The target was a carrier domain-containing protein from Desulfosarcina.

Target sequence: MREEEIDRIVLEMLGQVAPEAPLGGIVANLPFRDQFEFDSVDFLSFILKLESQTGLKISEMDYPRLASLAGCRSYLNRA

Starting nanobody, numbered sequentially rather than by an antibody scheme: QVQLQESGGGLVQTGGSLRLSCKASGRGASRLGMAWSRQAPGKQREFVASISWSGSKTYYSGSVKGRFTVSRDNAKETVYLQMNDLKPEDSAVYYCAALGGYGRDDDEPFQPYWGRGTQVTVSS

Here is the predicted structure of the unmutated complex.
Amino acid sequence: MREEEIDRIVLEMLGQVAPEAPLGGIVANLPFRDQFEFDSVDFLSFILKLESQTGLKISEMDYPRLASLAGCRSYLNRA
Amino acid sequence: QVQLQESGGGLVQTGGSLRLSCKASGRGASRLGMAWSRQAPGKQREFVASISWSGSKTYYSGSVKGRFTVSRDNAKETVYLQMNDLKPEDSAVYYCAALGGYGRDDDEPFQPYWGRGTQVTVSS
Repeated sequence: MREEEIDRIVLEMLGQVAPEAPLGGIVANLPFRDQFEFDSVDFLSFILKLESQTGLKISEMDYPRLASLAGCRSYLNRA
Repeated sequence: QVQLQESGGGLVQTGGSLRLSCKASGRGASRLGMAWSRQAPGKQREFVASISWSGSKTYYSGSVKGRFTVSRDNAKETVYLQMNDLKPEDSAVYYCAALGGYGRDDDEPFQPYWGRGTQVTVSS
């Protein structure tokens, strides 16, 4: 999966979970929760949307790697 | 240490209703998001619904949306799953979870902590 496609998917799913978040200025290596309101139920919903959109099964042990855009790029690039 | 105790499962006919309860006791339990999942024999565990600690945010899987309602009463430390218009495909062990980590003051990684489950059987 190309990095541009990863970014588009991740930002689209974040927008569905947190529609009022200011995603245009997202900082790639900061956790989402440090940039806008994003709690544990938002995060779980985001992970489930990523699974649905990509067809990948994401282990619960890997969830912490998906807490930032940079982490999502790293995880989804190797899938 | 959050302890989880599901209850309210049982046998019900198609079209019927059940209300599941999950008592989440222990330090900080009322400040955690909570989720329900289910697992039918031979299938993977699947997400059903989640609710934020305040109750202001809820999420549902597509298969239950419109039929199931998640709610919580923090004074009783209990989360509920109201299941209406039940179908045989809803038959499963239902688990509740505390959504630990990823909190404002929590340095632990995000990880759901699942309970022991309660059986729901929907007969035709």

All structures and effects on binding described here were computed rather than measured, and reflect how favorably a predicted interface was judged.

The first design combined Y59L in CDR2 with P109Y in CDR3 and was predicted to be strongly deleterious. In the starting nanobody, Y59 lay against target V41, D42 and S45 and hydrogen-bonded to D42, while P109 rested on target P64. The mutant could not be placed reliably, so neither the lost hydroxyl nor the replaced proline could be singled out. The starting sequence remained the incumbent.

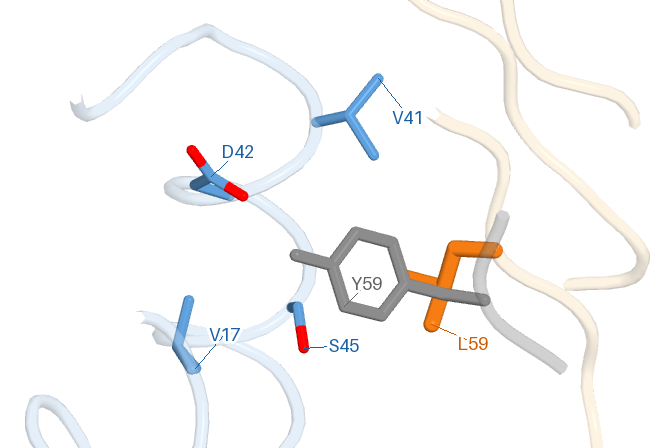
Y59L beside target V17, V41, D42 and S45, with the old side chain in gray, the new one in orange and target residues in blue. The close-ups each come from a single predicted structure, whose polar contacts are dashed; some don't hold up in repeat predictions, and the text doesn't count them.

S54T in CDR2, with Q111R and P112L in CDR3, came out ahead in the prediction. Position 54 made no consistent contact in either form, but R111 gained a salt bridge to target E60, and L112 lay against target Y63 where proline had met E60. The binder also shifted, bringing its A35 onto target L44 and moving its F47 from L44 to target S45 and K49. Charge pairing and added hydrophobic contact may both have helped. This design became the incumbent.

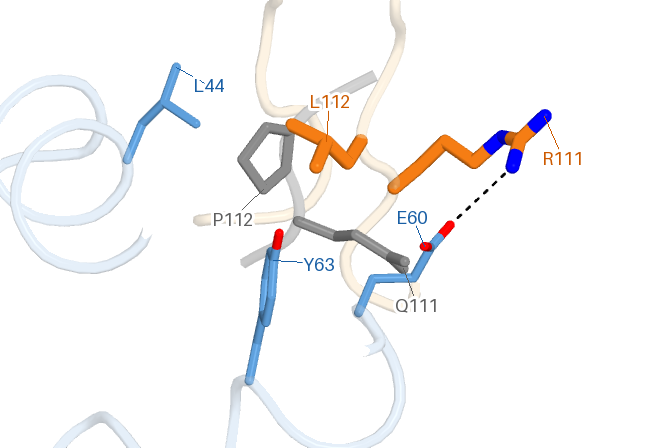
P112L and Q111R near target L44, E60 and Y63, with the earlier binder superposed on the new pose.

The CDR3 mutations L99D, Y102F and G103F were expected to reduce affinity sharply, and were discarded. Binder L99 had sat among target F43, L44 and Y63, while Y102 and G103 had hydrogen-bonded through their backbones to target R33. No dependable complex emerged, but the cost of burying a carboxylate in that hydrophobic patch was a plausible cause.

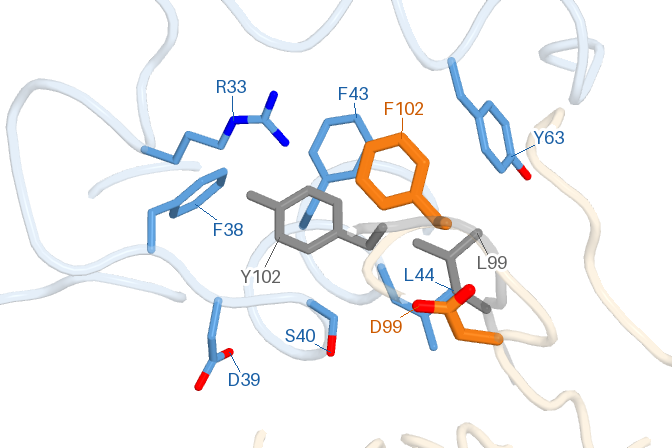
Y102F and L99D with target R33, F38, F43, L44 and Y63.

A design carrying Y102F, G103F and E108D, all in CDR3, fell behind the incumbent in the prediction. F102 preserved the ring's contacts with target R33, F38, D39, S40 and F43 but, lacking a hydroxyl, lost the hydrogen bond to the F38 backbone. F103 only grazed R33, giving up the glycine's backbone bond, and position 108 remained out of contact. Either missing bond could have contributed.

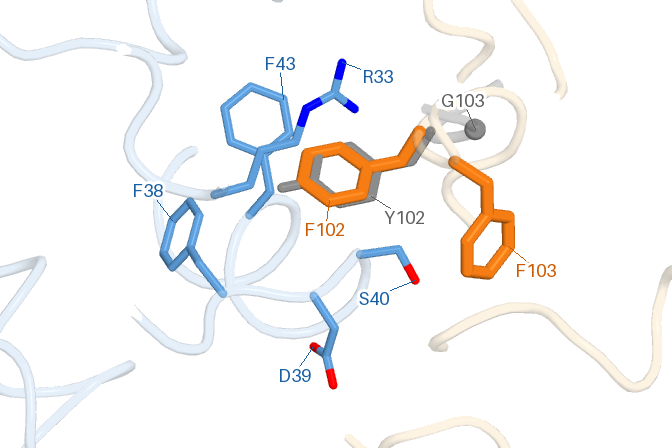
Y102F and G103F against target R33, F38, D39, S40 and F43.

Combining M34F in CDR1 with Y102W and G103A in CDR3 was predicted to be neutral, and the incumbent stood. Residue 34 stayed at the margin of target V41 and L44. W102 covered the same target residues as tyrosine without bonding to the F38 backbone, and A103 lost contact with target R33. Those hydrogen bonds were apparently dispensable here, perhaps because the larger ring compensated.

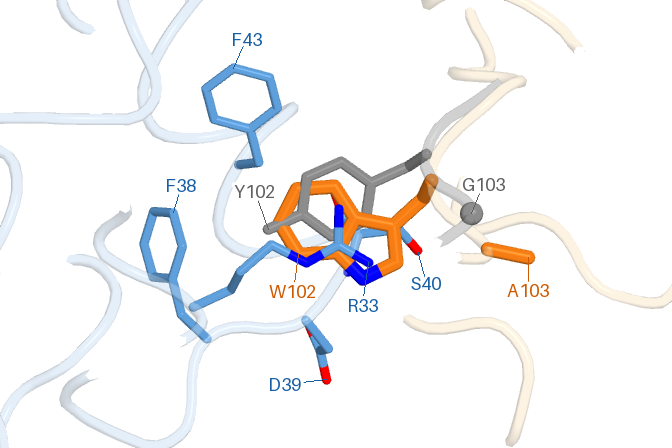
Y102W and G103A alongside target R33, F38, D39, S40 and F43.

S52T and K57R in CDR2, together with L99D in CDR3, came out far behind in the prediction. In the incumbent, S52 touched target V41 and K57 formed salt bridges with target D39 and D42. The mutant had no well-defined binding mode. Since both CDR2 mutations were conservative, suspicion again fell on an aspartate facing target F43, L44 and Y63.

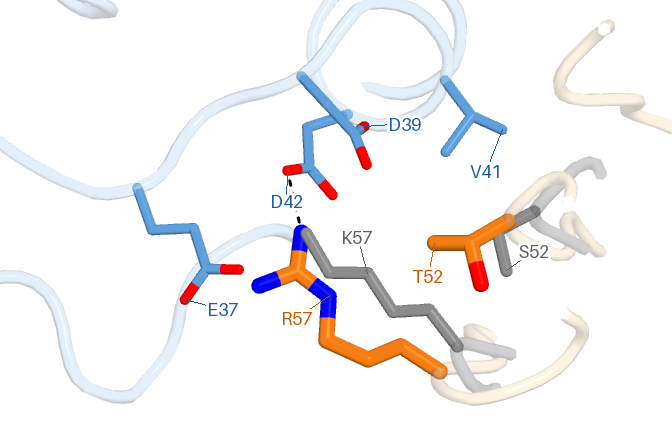
K57R and S52T near target E37, D39, V41 and D42.

With K57R and Y59Q in CDR2 and F110E in CDR3, expected affinity was essentially unchanged, and the mutations were not retained. R57 kept the salt bridge to target D42 and exchanged that to D39 for a hydrogen bond to the target V17 backbone. Q59 maintained the tyrosine's contacts with V17 but not its bond to D42. E110 merely brushed target F43, Y63 and P64, where phenylalanine had packed. Binder G103 lost its bond to target R33, while binder L112 reached target L44, so gains may have offset losses.

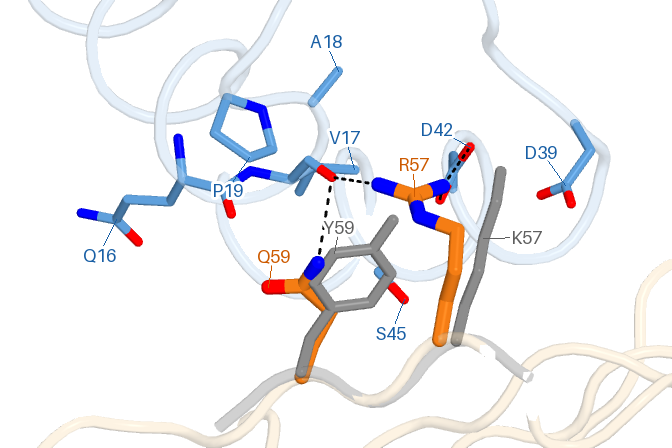
Y59Q and K57R with target V17, D39, D42 and S45.

The next design introduced K57D and Y59F in CDR2 and L99R in CDR3, a set predicted to be severely deleterious. Its placement was uncertain, but each mutation had a possible cost. D57 would face the acidic target D39 and D42 that lysine had paired with, F59 lacked the tyrosine's hydrogen-bonding hydroxyl, and R99 would bring charge to the target's hydrophobic patch.

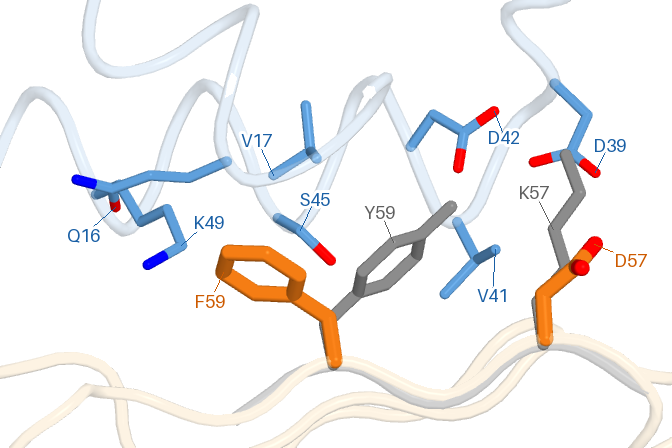
Y59F and K57D near target V17, D39 and D42, with the variant superposed on the earlier pose.

S52V and Y59L in CDR2, joined by F110W in CDR3, were expected to enhance affinity. V52 offered target V41 a nonpolar partner in place of serine, and W110 laid a larger ring on target F43, Y63 and P64. L59 stayed on target V17 without the tyrosine's hydrogen bonds. Elsewhere, binder K57 traded its salt bridge with target D39 for a bond to the V17 backbone, framework Q44 bonded to the target E51 backbone, and binder L112 reached target L44. Better hydrophobic matching plausibly outweighed the polar losses, and all three mutations passed into the new incumbent.

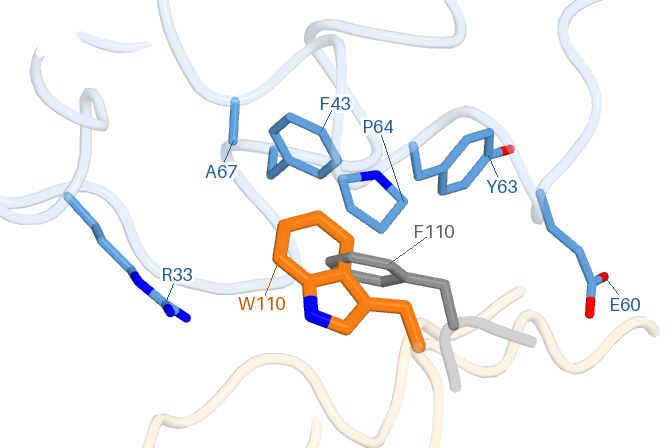
F110W among target R33, F43, E60, Y63, P64 and A67.

The CDR3 pair A97V and R111V was predicted to be deleterious. V97 pressed on target L44, which alanine had scarcely reached, but binder L112 lost its own contact with that residue. V111 removed a positive charge near target E60, although the arginine had by then been only marginally engaged. Either crowding at L44 or weaker electrostatic attraction could explain the result.

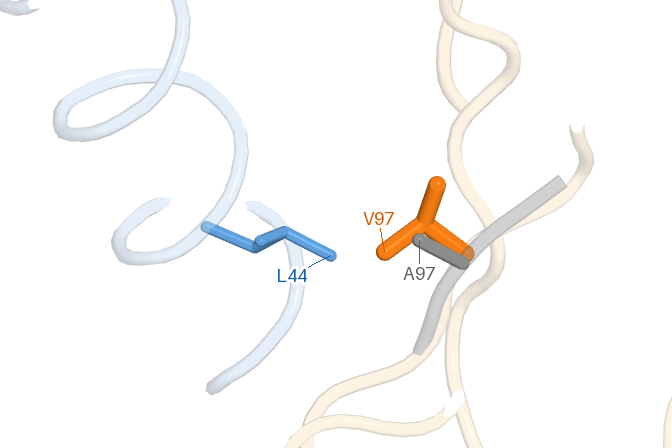
A97V beside target L44.

G33M in CDR1, with L99M and W110I in CDR3, left the design far behind in the prediction. Binder G33 had lain just within reach of target V41, L99 had contacted target S40, F43, L44 and Y63, and W110 had covered target F43, Y63 and P64. No reliable pose was found although all the replacements were nonpolar, suggesting that shape mattered as well as hydrophobicity.

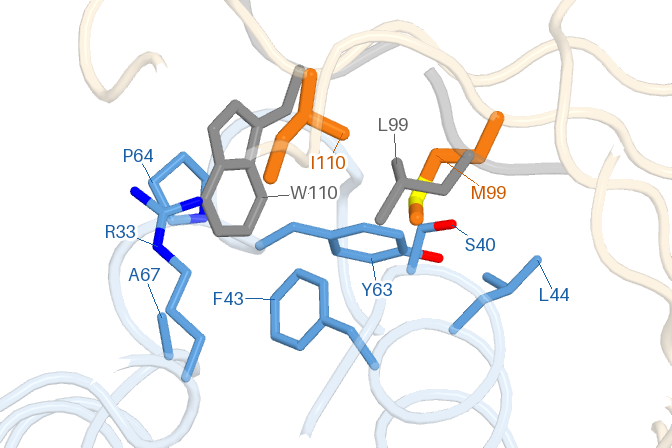
W110I and L99M with target S40, F43, L44, Y63 and P64.

For L59Q in CDR2 with L99H and Y102L in CDR3, a large loss of affinity was predicted. The mutant's contacts could not be assigned. Glutamine at 59, facing target V17, had appeared in a neutral design, so the likelier causes were a polar histidine against target F43, L44 and Y63 and the loss of the ring spanning target R33, F38 and F43.

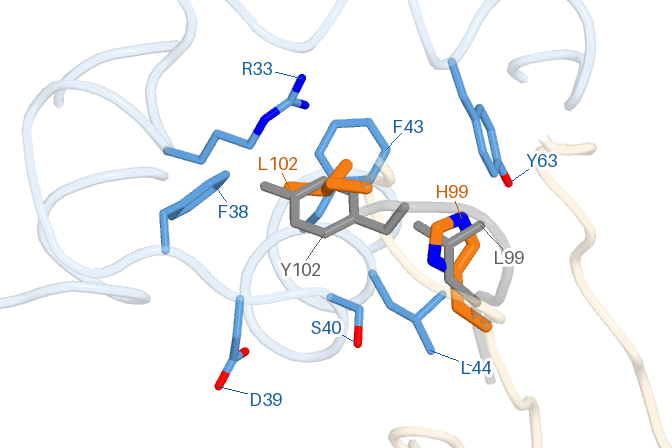
Y102L and L99H against target R33, F38, F43, L44 and Y63.

A design with I51V and L59R in CDR2 and R104Q in CDR3 came out behind in the prediction. Position 51 remained peripheral to target V41. R59 replaced the leucine's packing on target V17 with a hydrogen bond to its backbone and a salt bridge to target E20, and Q104 removed a like charge near target R33. Binder K57 regained target D39 while releasing V17. These mostly favorable-looking contacts did not explain the outcome.

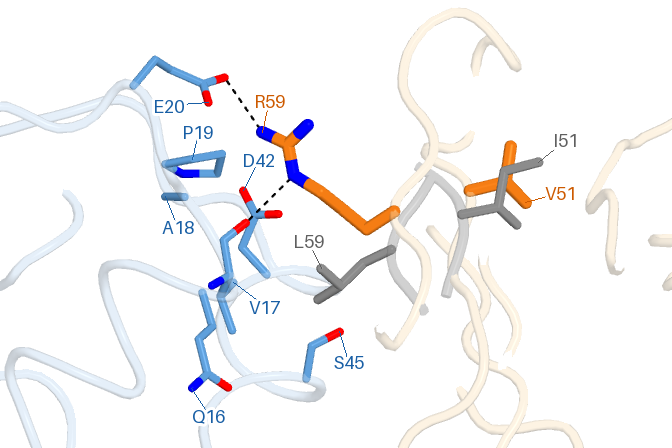
L59R and I51V near target V17, E20, D42 and S45.

A35W in CDR1, with Y102T and L112Y in CDR3, was expected to reduce affinity greatly. Binder A35 and L112 had both met target L44, with L112 also touching target E60 and Y63. The mutant gave no trustworthy complex. Large rings may have overfilled the space around L44, and threonine was probably too short to cover the tyrosine's site between target R33 and F43.

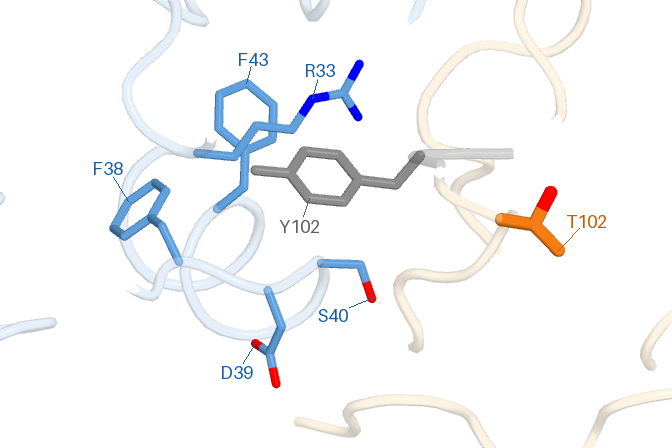
Y102T near target R33, F38, D39, S40 and F43, with the variant superposed on the earlier pose.

Introducing V52I in CDR2 and A97W and L112W in CDR3 was predicted to be strongly deleterious. I52 touched target D39 as well as V41, W97 lay on target L44 and Y63, and W112 kept target E60 and Y63 but exchanged L44 for M61. The binder shifted, separating its A35 from L44 and its Q44 from target E51 and G55. The added bulk seemed to make local contacts at the expense of the overall fit.

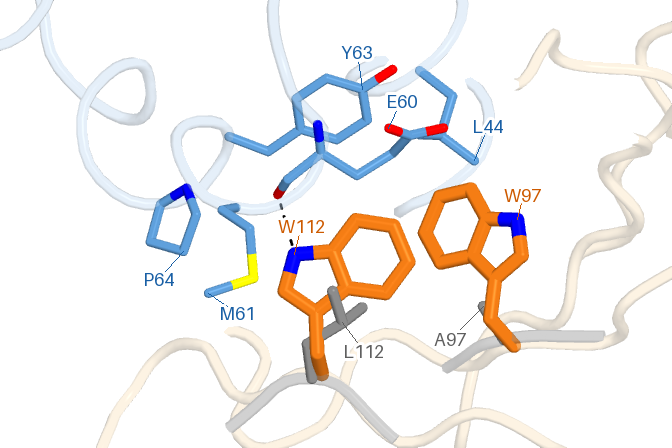
L112W and A97W near target L44, E60, M61 and Y63, with the earlier binder superposed on the new pose.

I51F and L59W in CDR2, combined with A97I in CDR3, came out far behind in the prediction. F51 still hardly reached target V41, and W59 remained on target V17. I97 engaged target L44 while binder L112 lost it, echoing the A97V design and suggesting competition for the same space. Binder Q44 and K57 also lost hydrogen bonds to the target backbone, and new bonds from binder G33 and L112 to target S40 and E60 evidently did not compensate.

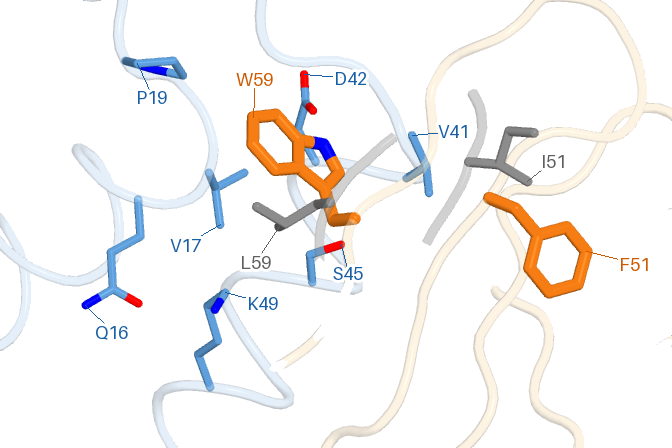
L59W and I51F with target V17, V41, D42 and S45.

Pairing G33D in CDR1 with V52T in CDR2 brought a steep fall in expected affinity. D33 hydrogen-bonded to target S40 and met V41 more fully than glycine had, but it placed a carboxylate close to target D39. T52 loosened the valine's contact with V41, and binder Q44 and K57 lost their bonds to the target backbone. Charge repulsion and poorer nonpolar packing were both credible causes.

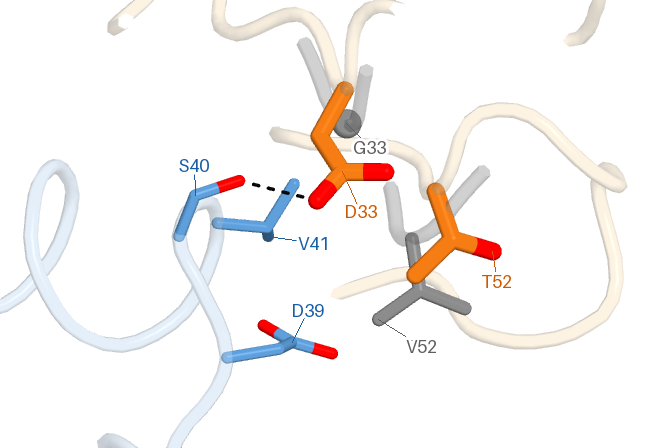
G33D and V52T beside target D39, S40 and V41.

G33F in CDR1, V52M in CDR2 and Y102W in CDR3 were together predicted to be highly deleterious, and the binding mode was unresolved. Tryptophan at 102 had been accommodated in an earlier, neutral design. This pointed tentatively to crowding around target V41, which had been approached by the binder's compact G33 and V52.

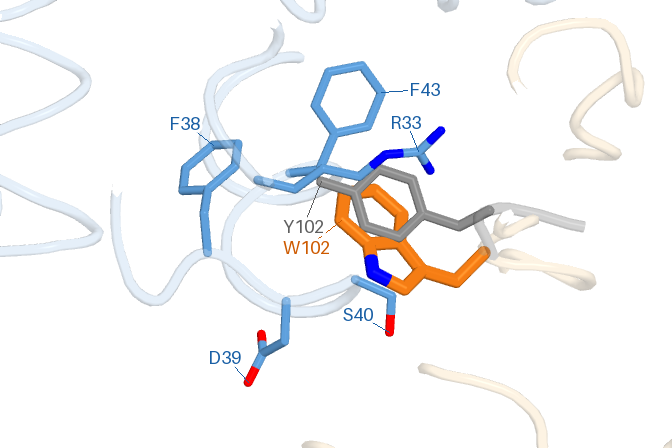
Y102W with target R33, F38, D39, S40 and F43.

The CDR3 mutations A97G and G103W were predicted to be beneficial, and both were retained. G97, like alanine, only skimmed target L44, but framework W114 now settled against that leucine. W103 lightly touched target R33, F38, D39 and S40, where glycine had grazed R33 alone. Removing a methyl group may have made room for W114, and the new indole may have added peripheral coverage, but the effects were not separated.

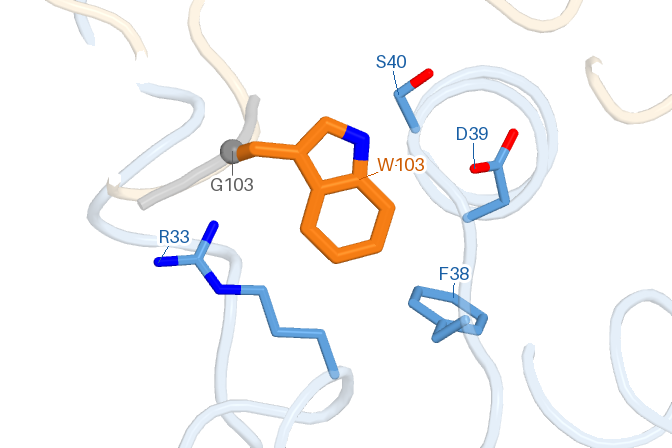
G103W near target R33, F38, D39 and S40.

This design was the best overall and came out far ahead of the starting nanobody in the prediction, with a confidently modelled interface. It carried S52V, S54T, Y59L, A97G, G103W, F110W, Q111R and P112L.

Final sequence: QVQLQESGGGLVQTGGSLRLSCKASGRGASRLGMAWSRQAPGKQREFVASIVWTGSKTLYSGSVKGRFTVSRDNAKETVYLQMNDLKPEDSAVYYCGALGGYWRDDDEPWRLYWGRGTQVTVSS

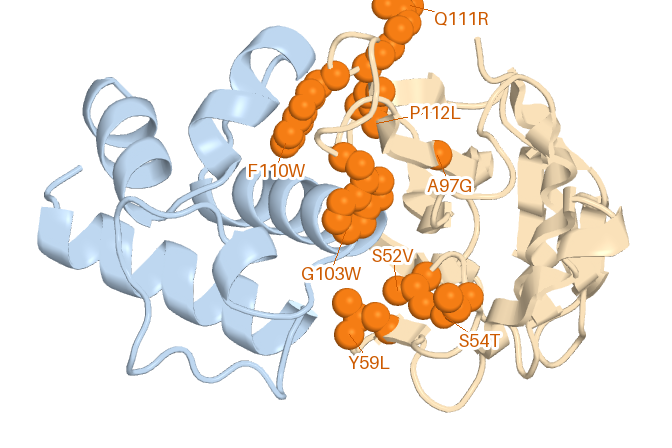
The whole final complex, with the target in pale blue, the binder in pale orange and side chains that differ from the start as orange spheres.

Taken together, the predictions favored a binder that covered the target's hydrophobic F43, L44, Y63 and P64 with closely fitted nonpolar side chains: leucines at CDR3 positions 99 and 112 and tryptophan at 110, although one neutral design tolerated glutamate there. They also favored an aromatic residue at binder position 102, spanning target R33, F38 and F43, with tyrosine adding a hydrogen bond to the target backbone. Framework F47 and W114 extended the nonpolar surface over target L48, and framework Q44 and R45 engaged target E51. In CDR2, the preferred combination was a compact valine at 52 near target D39 and V41, a positive charge at 57 for target D42, and leucine at 59 against target V17.

Because mutations were always made in groups, these preferences remained inferences. The predictions disfavored every design that replaced binder L99, removed the ring at 102, put an acid at 57, or gave position 33 a bulky or acidic side chain. They likewise disfavored designs that enlarged binder residues 35 or 97 beyond alanine, or 112 beyond leucine, all of which bordered target L44. Large rings could be accommodated at 103 and 110, but around target V41 and L44 the predictions favored side chains small enough to let their neighbors reach the surface.